Editing a minibinder against a bacterial major exported protein

Target, the major exported protein: MAGYMKFDGIDGECKDDKHKSWIDVLSFSQAVHQPGGGATGTARRRGDVILDDISVAKLLDKSSPKIAEAVCKGRVFPKVEIELTASYTDAGRVTYYRYELKNVLVTSYAISGATQSEDVPTEDFSLNFEEIKVTYTENDNAGKKKGNIEYSWKVEEGTT

Starting binder: GIRIFFKDAKTGRELAVIDIEAEDLPGNFREALRDVDRIPNPRQRRYMREFVEDLFDALKASQ

All structures and binding effects here are computed predictions, not measurements.

Q: The first mutant combines I2Y and D54G. Binder I2, on the first strand, touches target A68, V71, C72 and Y109; D54, on the second helix, touches target P65. Is it predicted to bind worse than the starting design?

A: No, it is predicted to bind far better and becomes the reference, the best design so far, on which further edits are made. Y2 lies against target V71 and C72, while G54 only grazes P65. Binder R3 loses its backbone hydrogen bonds to target Y109 and I111, and K7 now pairs with I111 and G113. The strand seems to have slid into a better fit, though neither edit can be credited alone.

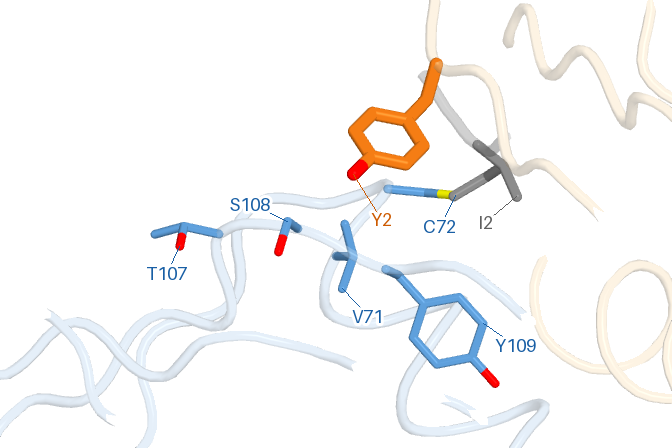
I2Y near target V71, C72 and Y109, with the old binder laid onto the new pose, the old side chain gray, the new one orange and target residues blue. Only one of the repeated predictions is pictured each time, with dashes for its possible hydrogen bonds; the description keeps to bonds found in a majority of the models.

Q: Binder Y2 touches target V71 and C72, and helix residue L55 touches target A68 and E69. Claim: the Y2T, L55N mutant and the reference bind about equally. True or false?

A: False; predicted binding is far worse, with no reliable pose. Smaller, polar side chains probably cover the target's helix poorly.

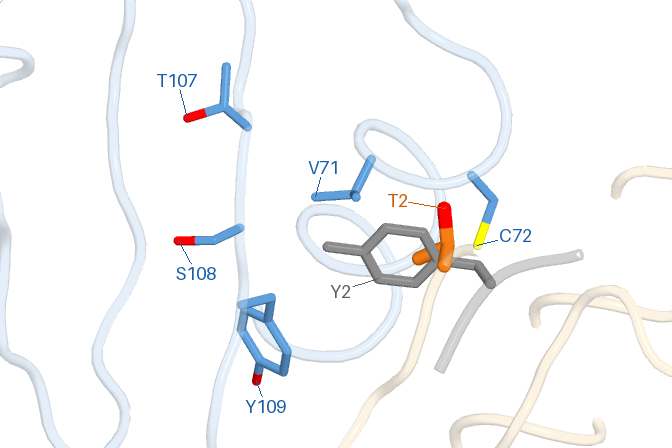
Y2T beside target V71, C72 and Y109.

Q: Binder loop residue A9 nestles against target G113 and pairs with its backbone; L59 touches target E69. Should I expect A9V with L59Q to boost binding?

A: No, expect a steep decline. The binder cannot be placed with confidence. Branched valine may crowd the backbone pairing, though L59Q could also contribute.

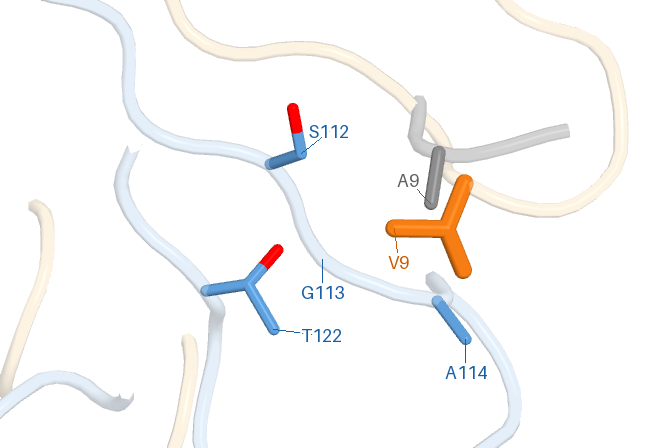
A9V near target S112, G113 and A114.

Q: Binder K7 pairs with the backbone of target I111 and G113. Helix residue Y47 rests on target D119, V120 and P121 and hydrogen-bonds to the E118 backbone. Do K7F and Y47N weaken predicted binding?

A: Yes, greatly, and the pose is uncertain. Asparagine probably cannot cover the target loop as tyrosine's ring does.

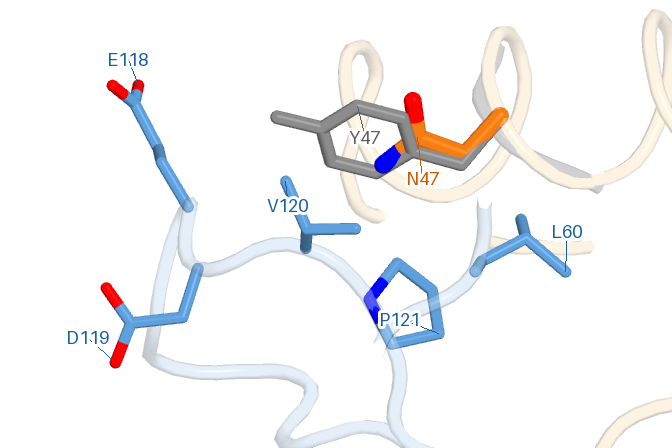
Y47N near target E118, D119, V120 and P121.

Q: Binder F5 pairs with the backbone of target I111, and helix residue Q44 hydrogen-bonds to the backbone of target S117 and D119. Claim: the F5N, Q44I mutant binds about as well as the reference. True or false?

A: False; it is predicted to bind much worse, without a dependable pose. Isoleucine's side chain cannot form hydrogen bonds, and asparagine may destabilize the strand.

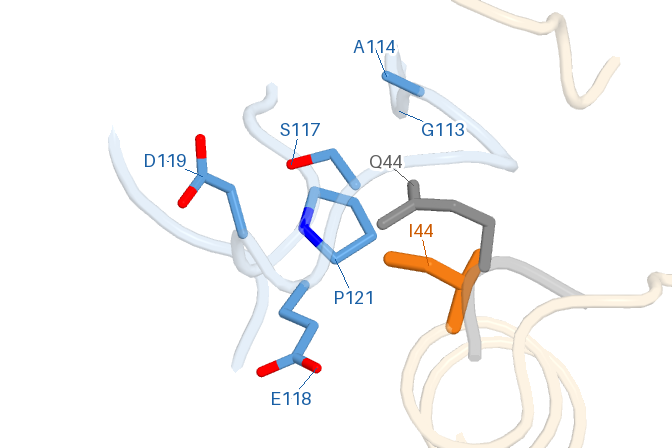
Q44I near target S117, E118 and D119.

Q: Binder L15, on the second strand, touches target T115, and L59 touches target E69. Should I expect a boost from L15T with L59H?

A: No, expect a large drop. T15 still meets T115, but H59 only brushes E69, and binder Y2 trades target V71 for A68 and Y109. These modest shifts do not clearly explain the loss.

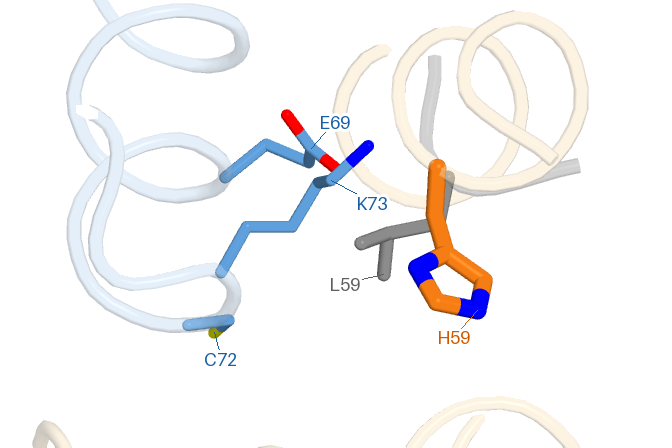
L59H beside target E69, C72 and K73.

Q: Binder K7 pairs with target I111 and G113, and helix residue M48 leans on I111. Is predicted binding worse after K7F and M48I?

A: Yes, far worse, with no trustworthy pose. Branched isoleucine may fit against I111 less well than flexible methionine, but K7F could equally be responsible.

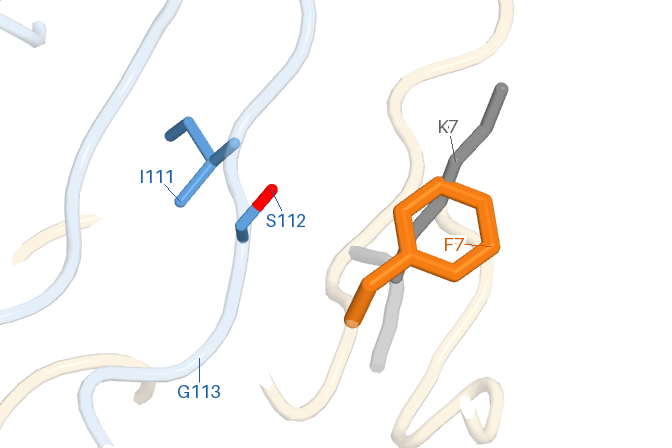
K7F beside target I111, S112 and G113.

Q: Binder R43 forms a salt bridge with target E118. F51, on the same helix, contacts target L60, S64, P65, A68, Y109 and I111. Claim: R43N with F51V leaves binding about the same. True or false?

A: False; modelled binding falls sharply and the placement is unreliable. Asparagine lacks the charge for a salt bridge, and valine likely leaves the largely hydrophobic pocket underfilled.

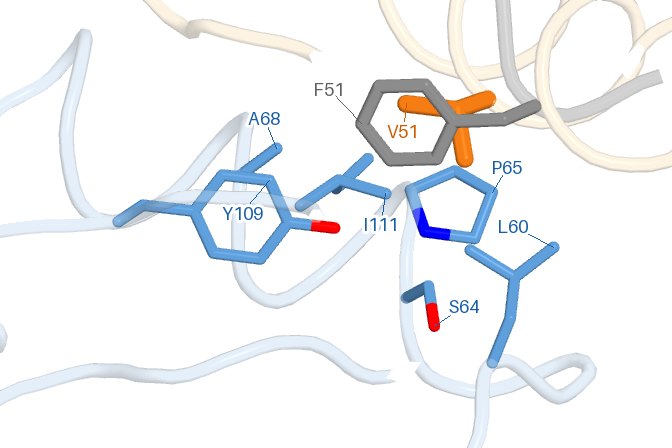
F51V among target L60, S64, P65, A68, Y109 and I111.

Q: Binder Q44 and Y47 both hydrogen-bond to the backbone of the target loop at S117 to D119. Should I expect Q44L with Y47W to improve binding?

A: No, expect it to be much weaker, with no clear pose. Tryptophan remains aromatic, but losing both glutamine's amide and tyrosine's hydroxyl plausibly releases the loop.

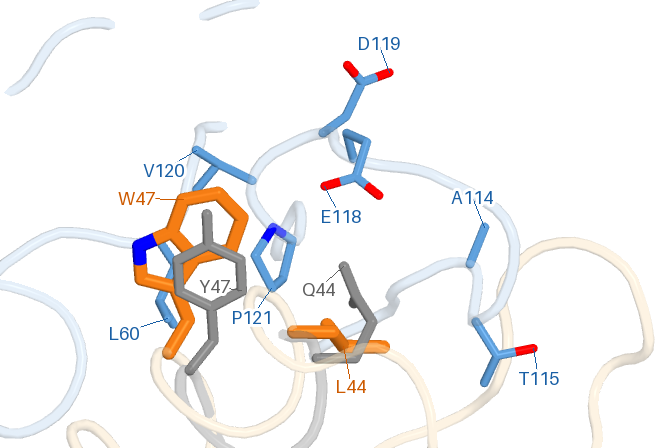
Y47W and Q44L near target E118, D119, V120 and P121.

Q: Binder K7 bonds to the backbone of target I111 and G113, and Q44 to that of S117 and D119. Does K7F with Q44L make a worse predicted binder?

A: Yes, by a wide margin, and the pose is doubtful. Even with Y47 kept, leucine cannot replace the amide's bonds, although K7F clouds the attribution.

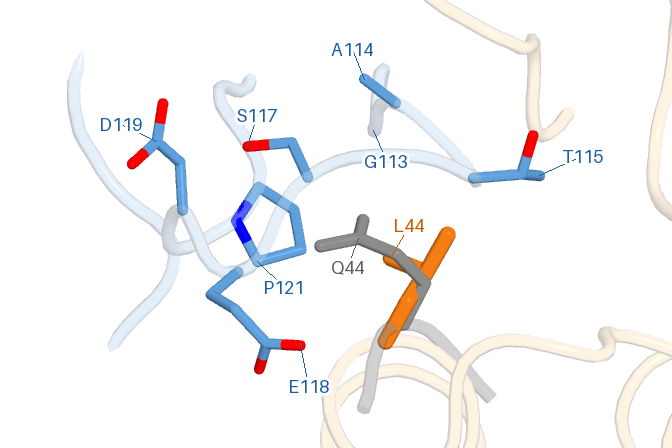
Q44L near target S117, E118 and D119.

Q: Binder Y47 covers target D119 to P121, while G54 grazes target P65. Claim: the Y47N, G54M mutant matches the reference. True or false?

A: False; it is computed to bind far worse and has no convincing pose. Y47N has now fared badly with different partners, suggesting that tyrosine matters, though methionine might also crowd P65.

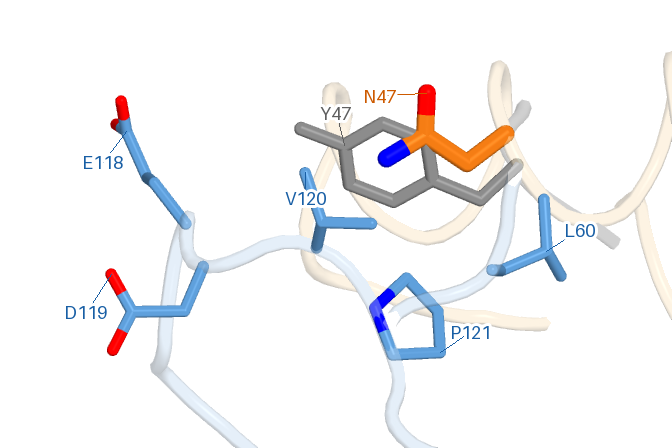
Y47N beside target L60, D119, V120 and P121.

Q: Binder Y2 touches target V71 and C72, and helix residue A58 touches target E69. Should I expect Y2H with A58L to boost binding?

A: No, expect a marked decline. L58 reaches target P65, K66 and E69, but H2 holds no steady contact, and binder N41 loses its hydrogen bond to the target T115 backbone. Losing the tyrosine may outweigh anything leucine adds.

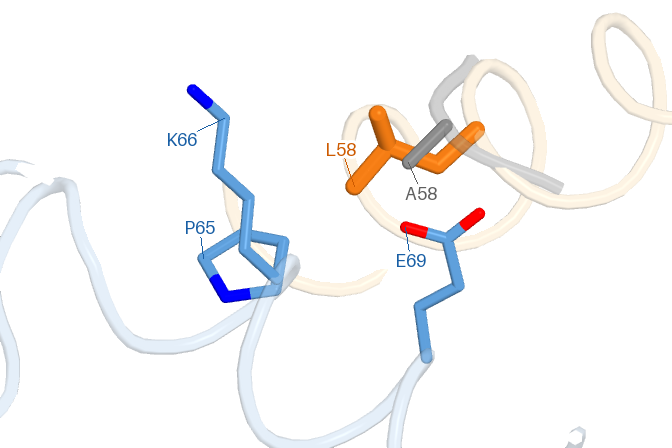
A58L beside target P65, K66 and E69.

Q: Binder I20, on the second strand, touches target C72, and Q44 bonds to the backbone of target S117 and D119. Is predicted binding worse after I20V and Q44N?

A: Yes, far worse, and no pose is secure. Each side chain keeps its chemistry but loses a carbon, so reach may matter.

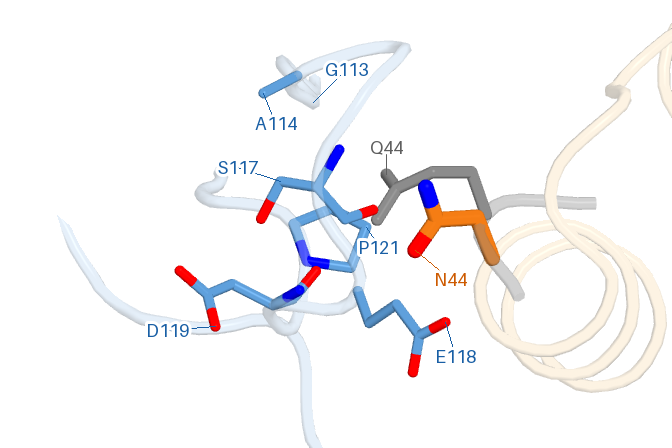
Q44N near target S117 and D119, with the mutant laid onto the earlier design's pose.

Q: Binder D8 hydrogen-bonds to target T115, and R43 forms a salt bridge with target E118. Claim: D8T with R43K binds about as well as the reference. True or false?

A: False; predicted binding is much poorer, with an uncertain pose. Lysine keeps the positive charge, so arginine's shape or aspartate's hydrogen bond may be what is missed.

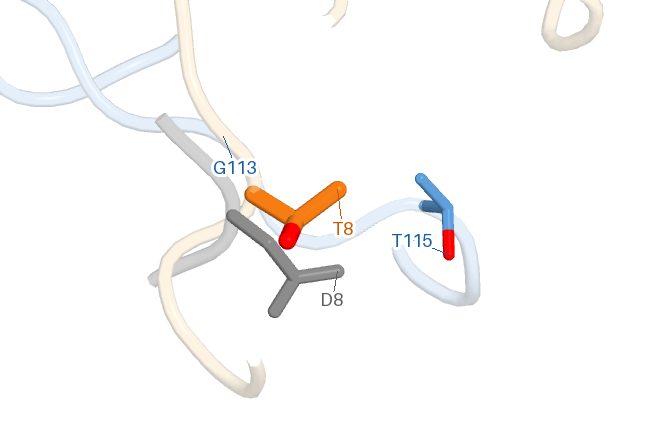
D8T near target G113 and T115.

Q: Binder F5 pairs with the backbone of target I111, and A58 touches target E69. Should I expect F5P with A58L to boost binding?

A: Yes, a boost is likely, and this mutant becomes the reference. P5 touches target A110 and keeps the I111 bond, presumably through its carbonyl, since proline has no backbone NH. L58 again spans target P65, K66 and E69, this time with Y2 present. That wider coverage may help, though neither edit is tested alone. The gain comes despite binder D8 losing its hydrogen bond to target T115.

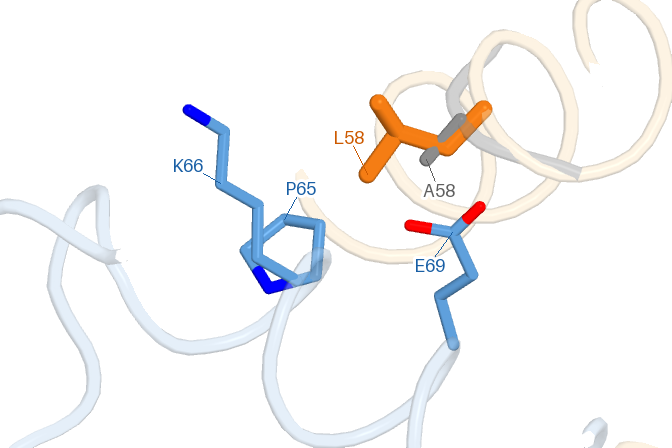
A58L beside target P65, K66 and E69.

Q: In this reference, binder K7 still pairs with target I111 and G113, and Q44 with S117 and D119. Do K7F and Q44M make predicted binding worse?

A: Yes, far worse. F7 keeps the backbone pairing and adds contact with target A110 and S112. M44 touches target G113 and T115 in place of the loop hydrogen bonds, and binder Y47 loses its bond to E118. The loosened loop seems the likelier cause.

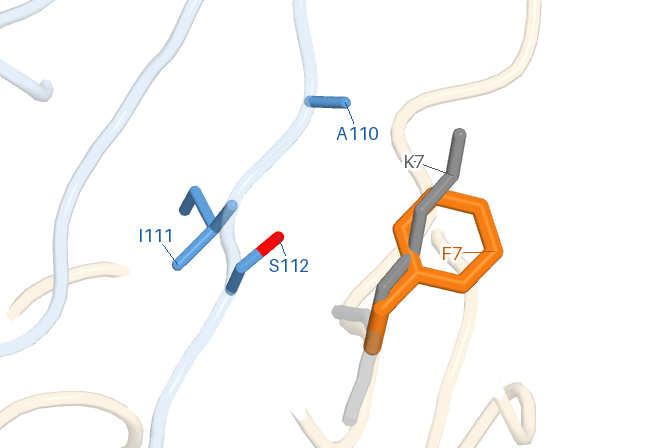
K7F beside target A110, I111 and S112.

Q: Binder Q44 bonds to target S117 and D119, and F51 fills the pocket between target L60, A68 and I111. Claim: Q44E with F51W leaves binding about equal. True or false?

A: False; a large loss is predicted. W51 hydrogen-bonds to target Y109 but loses L60. E44 bonds to the target A114 backbone instead of its former partners, and binder Y47 lets go of E118. Glutamate lacks the amide's hydrogen-bond donor and may be repelled by this acidic loop.

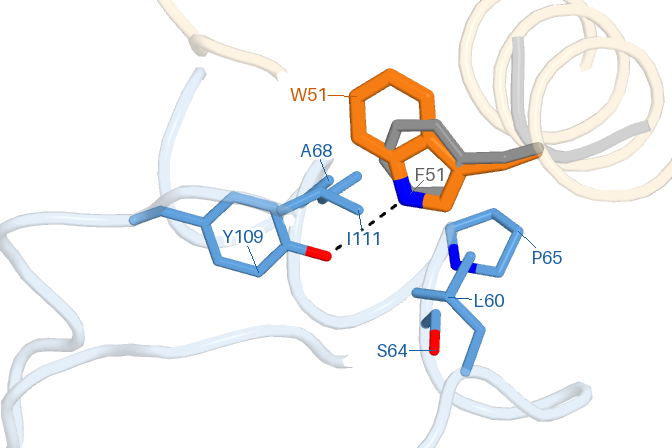
F51W among target L60, S64, P65, A68, Y109 and I111.

Q: Binder M48 leans on target I111, while L59 only skims target E69, C72 and K73. Should I expect M48V with L59S to help binding?

A: No, expect a substantial decline. V48 still touches I111 and S59 skims E69, but binder Y47 loses target E118 and D119, and F51 loses L60. The smaller side chains may let the binder's helix shift.

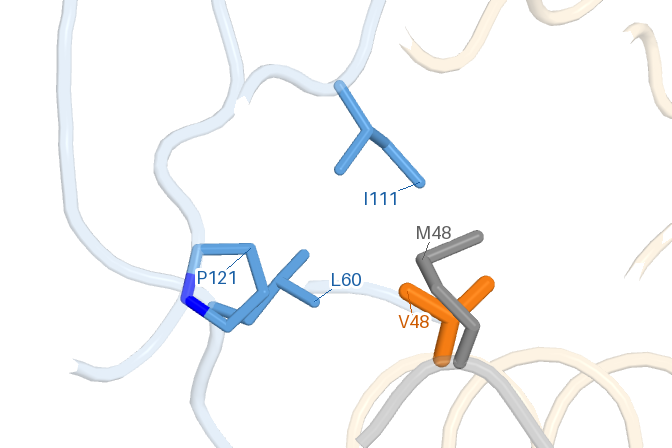
M48V near target L60, I111 and P121.

Q: Binder loop residue K10 has no steady target contact, and Q44 bonds to target S117 and D119. Is predicted binding worse after K10R and Q44M?

A: Yes, far worse. R10 just brushes target Q116, while M44 rests on G113, A114 and T115, and binder Y47 again loses its E118 bond. With so mild a partner edit, the missing glutamine hydrogen bonds are the likeliest explanation.

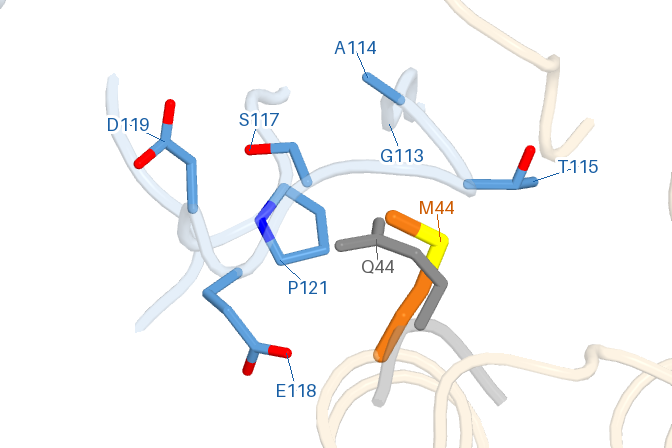
Q44M near target G113, A114, T115, S117 and D119.

The best design carries I2Y, F5P, D54G and A58L, and is predicted to bind far better than the start: GYRIPFKDAKTGRELAVIDIEAEDLPGNFREALRDVDRIPNPRQRRYMREFVEGLFDLLKASQ

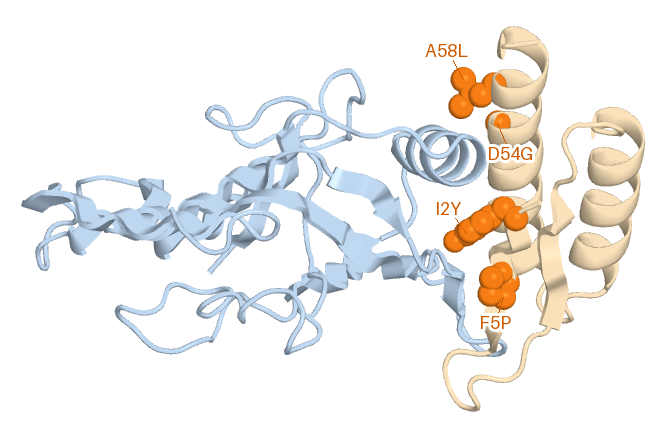
The final complex, with the target pale blue, the binder pale orange and side chains that differ from the start as orange spheres.

The predictions favor a binder strand that pairs with the backbone of target I111 and G113 through positions 5, 7 and 9, with proline accommodated at 5 and a small residue at 9. Against the target's helix they favor tyrosine at 2 and leucine at 55 and 58, with glycine accommodated at 54. F51 fills the neighboring hydrophobic pocket, and M48 lies against target I111.

The target loop from S117 to P121 appears to need well-placed polar groups: glutamine at binder position 44 and tyrosine at 47 for its backbone, and arginine at 43 beside E118. Because edits come in pairs, these preferences are inferences. The predictions argue against replacing Q44 with a hydrophobic, shorter or acidic residue, exchanging Y2, Y47 or F51 even for other aromatics, placing phenylalanine at 7, and putting branched residues at 48 or polar ones at 59.